# A nanobody against the flagellar protein FliK

The starting design is a nanobody modelled against FliK, a flagellar hook-length control protein from Bacillales, and it sits with all three CDRs and part of its framework on the target.

Target sequence, possibly a single domain: MNGVTGATGLSGVTGATGLNGVTGATGLNGATGATGVNGVTGATGVNGVTGATGLNGVTGATGTSATSNSMYASNTSGATIVVLLGGTSVALPNNQILDGFTVDGSNTTFTVPVSGLYYVTYNLNTTASLLSNTRVLLNGSTQIPGSVLSPALAVTQFNNSFMVNLTAGNTLQLQFFGVVGTVVIVGGGATGAAFNIIRLS

Starting nanobody: EVQLVESGGGLVQAGGSLRLSCVASGITISNDPMAWYRQPPGNERDWVATIDGDTPNYADSVKGRFTVSRDNAKNTLYLQMNSLEPEDTATYYCWDPDSIIWGQGTLVTVSS

Numbering is sequential along each chain, not by an antibody scheme. The binder's Pro33 and Pro97 rest on target Val114, beside binder Trp95, while its Trp47, Thr50 and Asn57 gather around target Ala168. Its Tyr37 and Thr50 hydrogen-bond to the backbone of target Gly100 and Pro113, respectively.

All structures and binding outcomes here are computed, not measured. Each trial makes replacements in the binder, starting from the best design so far.

## The CDRs around target Val114 and Ala168

Q: Might Pro33Gly/Asn57Asp make this a weaker binder?

A: Yes, it is predicted to be far weaker. Pro33 leaned on target Val114 and Asn57 on target Ala168, but the variant finds no reliable pose. Neither replacement can be blamed alone.

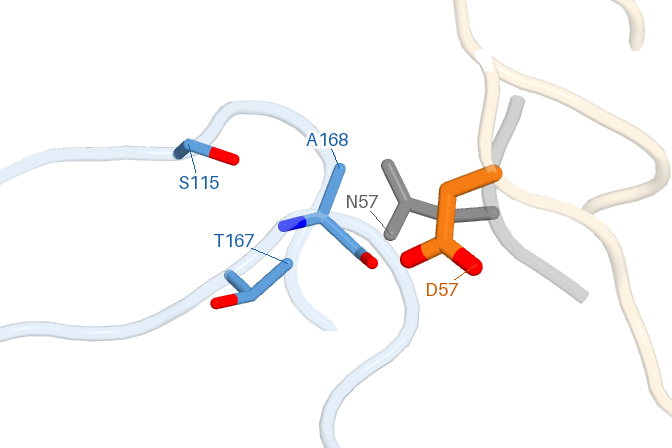
Asn57Asp near target Ser115, Thr167 and Ala168, with the old side chain gray, the new one orange and target residues blue. The close-ups each come from a single predicted structure, whose polar contacts are dashed; only those that persist from model to model count as bonds in the text.

Q: Is Pro97Tyr/Asp98Glu likely to gain or lose affinity?

A: It is likely to lose a great deal. Pro97 covered target Val114 and made a backbone hydrogen bond to target Asn69, while Asp98 only grazed the target. The variant cannot be placed confidently. Tyrosine's bulk is a plausible but untested cause.

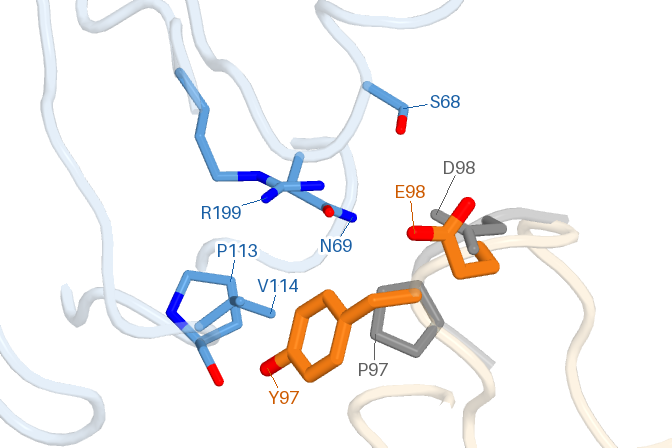
Pro97Tyr/Asp98Glu laid onto the earlier pose, near target Asn69, Val114 and Arg199.

Q: Is binding gained or reduced with Trp95Tyr?

A: Neither; predicted binding is about unchanged. Tryptophan lay against target Asp99, Gly100, Pro113 and Val114. Tyrosine keeps Gly100 and hydrogen-bonds to target Asn69 and Asp99, while binder Ile100 settles against target Ser68 and Asp99. These gains may offset the lost packing. Trp95 stays.

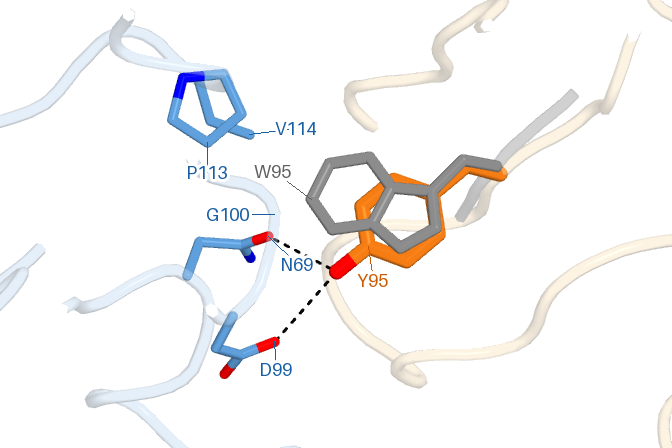
Trp95Tyr among target Asn69, Asp99, Gly100, Pro113 and Val114.

Q: Which better describes Pro33Ala, a stronger binder or a weaker one?

A: A much weaker one, by prediction, with no dependable pose. Alanine lacks the ring that met target Val114, and probably leaves CDR1 less rigid too.

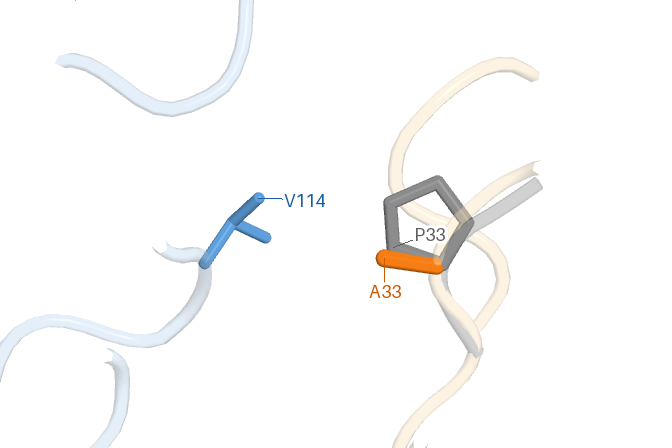
Pro33Ala laid onto the earlier pose, beside target Val114.

Q: Would Thr50Phe/Asp98Leu weaken binding?

A: Yes, sharply, in the prediction. Thr50 bonded to the backbone of target Pro113 and touched target Ala168. Phenylalanine is larger and has no hydroxyl, which may explain why no clear pose emerges, though Leu98 could contribute.

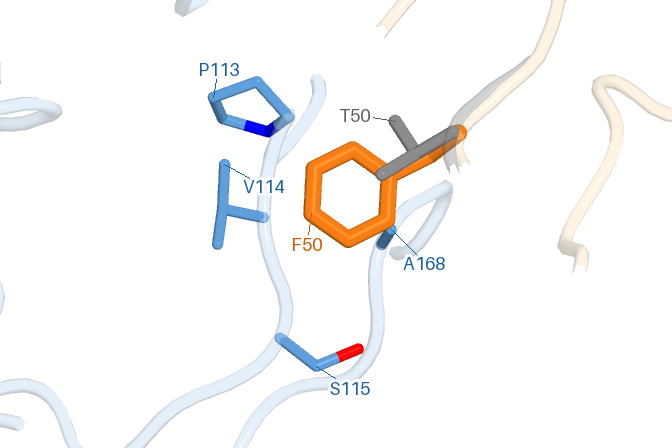
Thr50Phe laid onto the earlier pose, near target Pro113, Val114 and Ala168.

Q: Should we expect Asn57Ser to gain or lose affinity?

A: Expect a loss. Serine still touches target Ala168, but binder Trp95 comes off target Pro113. The shorter side chain may support this edge of the interface less well.

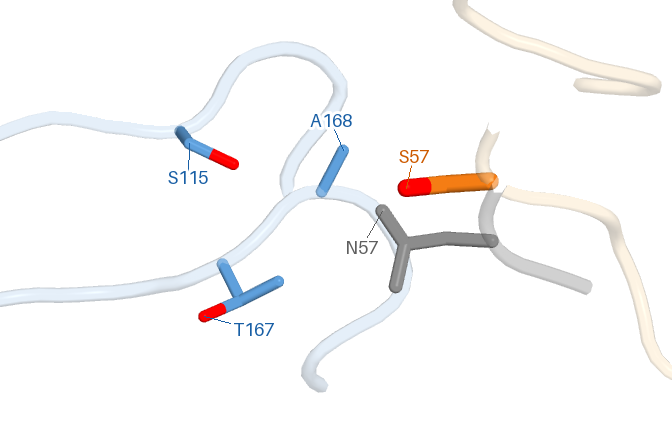
Asn57Ser near target Ser115, Thr167 and Ala168.

## CDR3 and CDR2, from target Ser68 to Thr167

Q: Does Trp95Gln/Pro97Asp raise or reduce binding?

A: It greatly reduces predicted binding, and the pose becomes uncertain. Both rings that covered target Val114 give way to polar groups, which probably suit that nonpolar surface poorly. Their separate effects are unknown.

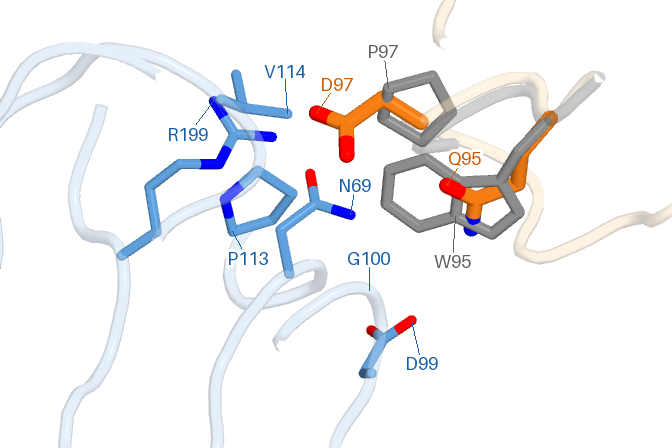
Trp95Gln/Pro97Asp laid onto the earlier pose, near target Asn69, Asp99, Pro113 and Val114.

Q: Is Ile100Glu stronger or weaker than the best design so far?

A: Stronger, as modelled, and it is carried forward. Isoleucine had no steady contact, whereas glutamate hydrogen-bonds to target Ser68. A polar side chain seems to suit this spot, even with the like charge of target Asp99 close by.

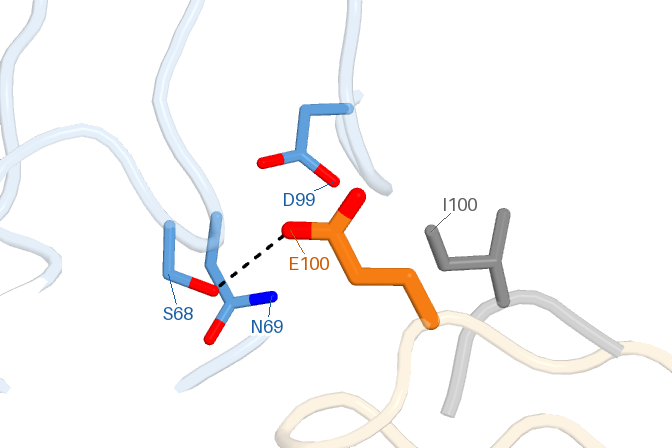
Ile100Glu near target Ser68, Asn69 and Asp99.

Q: Could Asn57His/Pro97Phe make the binder weaker?

A: Yes, far weaker by prediction. Histidine keeps the contact with target Ala168. Phenylalanine spreads beyond target Val114 onto Asn69 and Pro113, but binder Trp95 loses target Asn69 and Gly100. The new ring may crowd its neighbor, although the histidine's share is unknown.

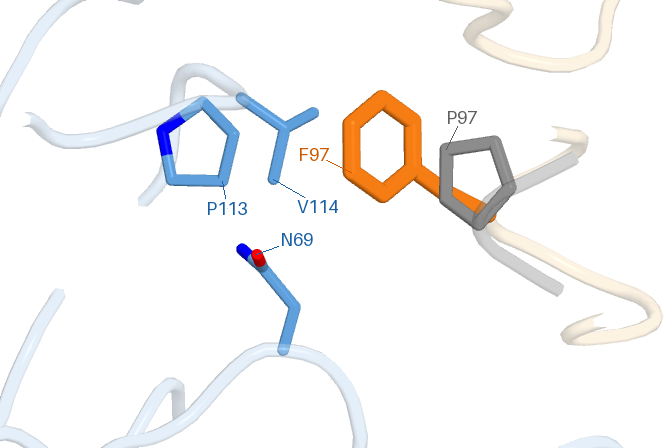
Pro97Phe against target Asn69, Pro113 and Val114.

Q: Is affinity likely to rise or fall with Thr28Glu/Asn57Phe?

A: It is likely to rise, and both replacements are kept. Phenylalanine's broad face covers target Thr167 as well as Ala168, whereas position 28 has no steady contact before or after. That suggests the ring is responsible, but the pair leaves this unproven.

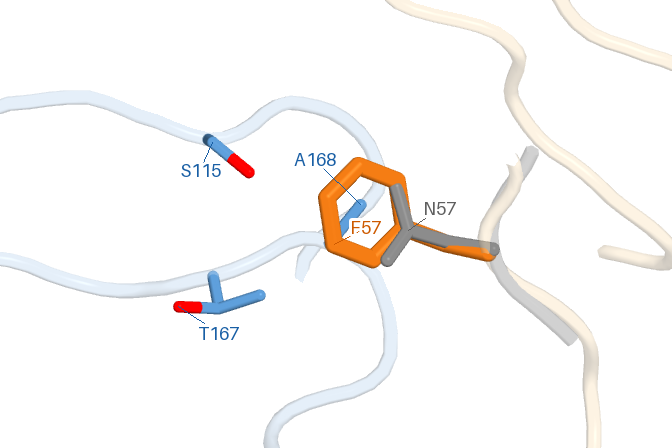
Asn57Phe near target Ser115, Thr167 and Ala168.

Q: Is binding gained or reduced with Pro97Ala?

A: Gained, in the prediction, so Ala97 joins the best design so far. The backbone hydrogen bond to target Asn69 survives, while the contact with target Val114 goes. Binder Glu100 now rests on target Asp99, and binder Trp47 leaves target Pro113. These contacts do not clearly explain the gain; perhaps alanine lets CDR3 settle more comfortably.

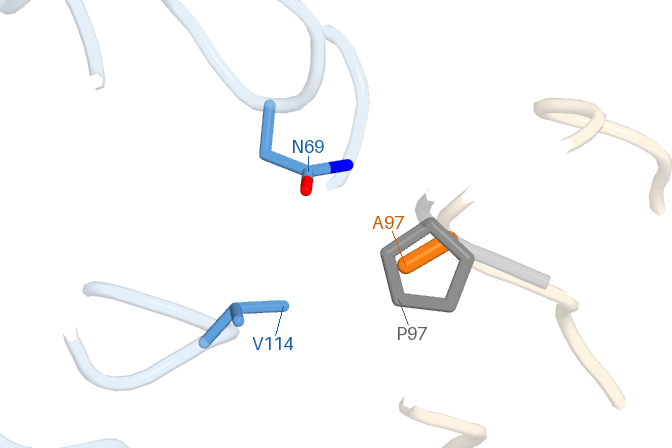
Pro97Ala near target Asn69 and Val114.

## The rim and the Val114 patch

Q: Which describes Asp98Asn, a stronger binder or a weaker one?

A: Neither; it is predicted to bind about equally. Aspartate brushed target Thr64 and Ser68, and asparagine rests on Thr64. The charge seems to matter little here, and Asp98 stays.

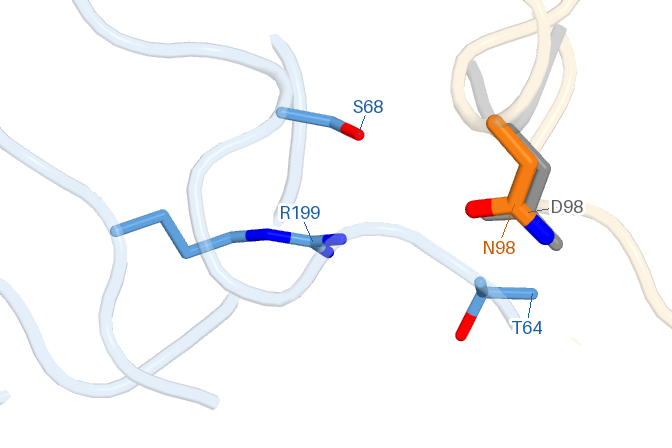
Asp98Asn near target Thr64, Ser68 and Arg199.

Q: Might Phe57Arg weaken the binder?

A: Yes, predicted binding is weaker, so Phe57 remains. Arginine touches the same target residues, Thr167 and Ala168, but a flexible, charged chain probably fits their methyl groups less well than a nonpolar ring does.

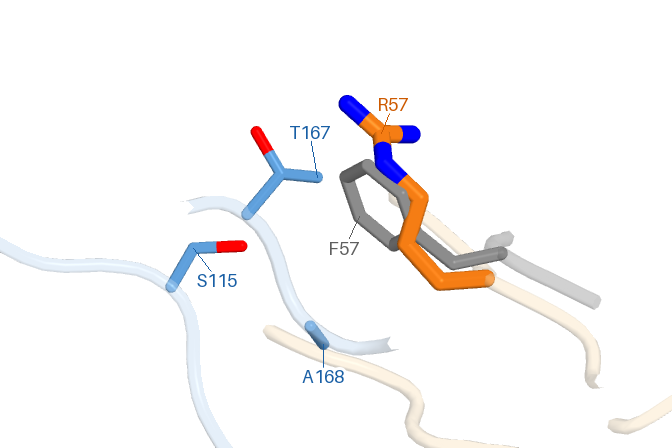
Phe57Arg near target Ser115, Thr167 and Ala168.

Q: Is Glu100Lys likely to gain or lose affinity?

A: Likely neither; affinity probably holds. Lysine lies against target Ser68 and Asp99, turning the like-charge pairing with Asp99 into a salt bridge. Surrounding water may blunt both repulsion and attraction. Glu100 is retained.

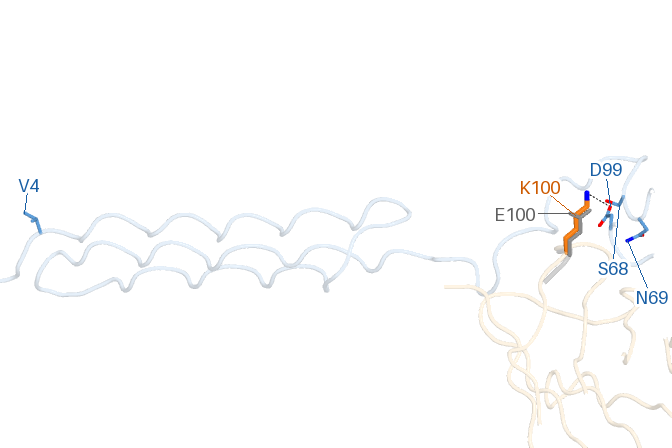
Glu100Lys near target Ser68, Asn69 and Asp99.

Q: With Pro33Gly alone, is binding gained or reduced?

A: Predicted binding is reduced. Glycine has no side chain to reach target Val114 and makes no steady contact. As with alanine, losing the ring appears costly, though the two trials start from different designs.

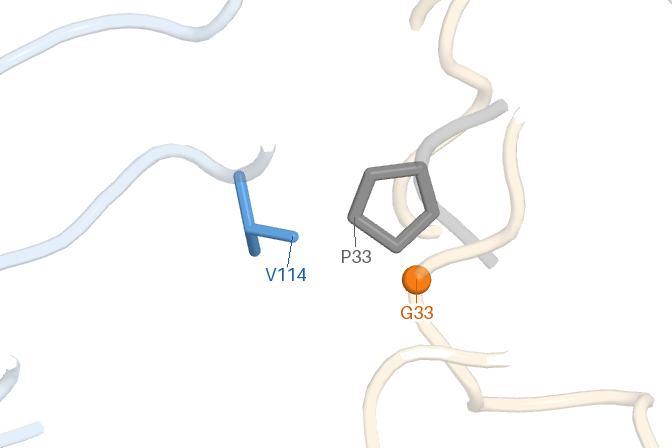
Pro33Gly beside target Val114.

Q: Is Ala97Trp a stronger binder or a weaker one?

A: A far weaker one, as computed. Alanine's backbone bonded to target Asn69, whereas the variant has no trustworthy pose. This single replacement suggests there is little room here, consistent with the earlier pairs containing tyrosine or phenylalanine at this position.

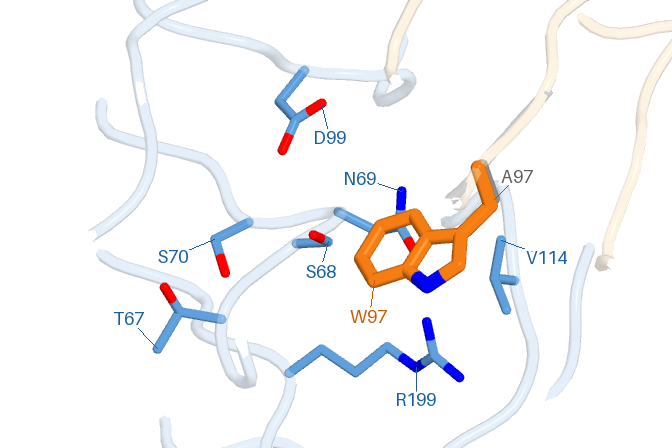
Ala97Trp laid onto the earlier pose, near target Ser68, Asn69, Asp99 and Val114.

## The whole interface

The best design overall carries Thr28Glu/Asn57Phe/Pro97Ala/Ile100Glu. It is predicted to bind far better than the starting design, with a confidently modelled interface.

Final nanobody: EVQLVESGGGLVQAGGSLRLSCVASGIEISNDPMAWYRQPPGNERDWVATIDGDTPFYADSVKGRFTVSRDNAKNTLYLQMNSLEPEDTATYYCWDADSEIWGQGTLVTVSS

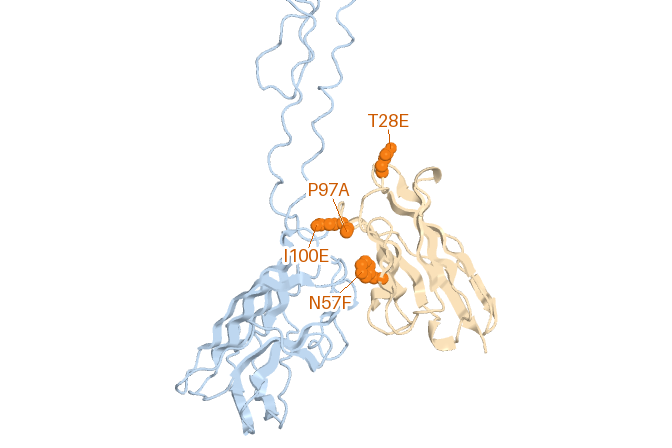
The final complex, with the target pale blue, the binder pale orange and side chains that differ from the start as orange spheres.

On this site, made mostly of target loops, the predictions favor proline at binder position 33 against target Val114, and phenylalanine at 57 over target Thr167 and Ala168. In CDR3 they favor tryptophan or tyrosine at 95, a small alanine at 97 with its backbone bonded to target Asn69, and a long polar side chain of either charge at 100. Position 98 accepts aspartate or asparagine.

The binder's Tyr37, Trp47 and Thr50 also carry the modelled interface, through packing and hydrogen bonds to the target backbone, though none is tested alone. The predictions argue against shrinking Pro33, placing serine or arginine at 57, and putting a bulky aromatic ring at 97.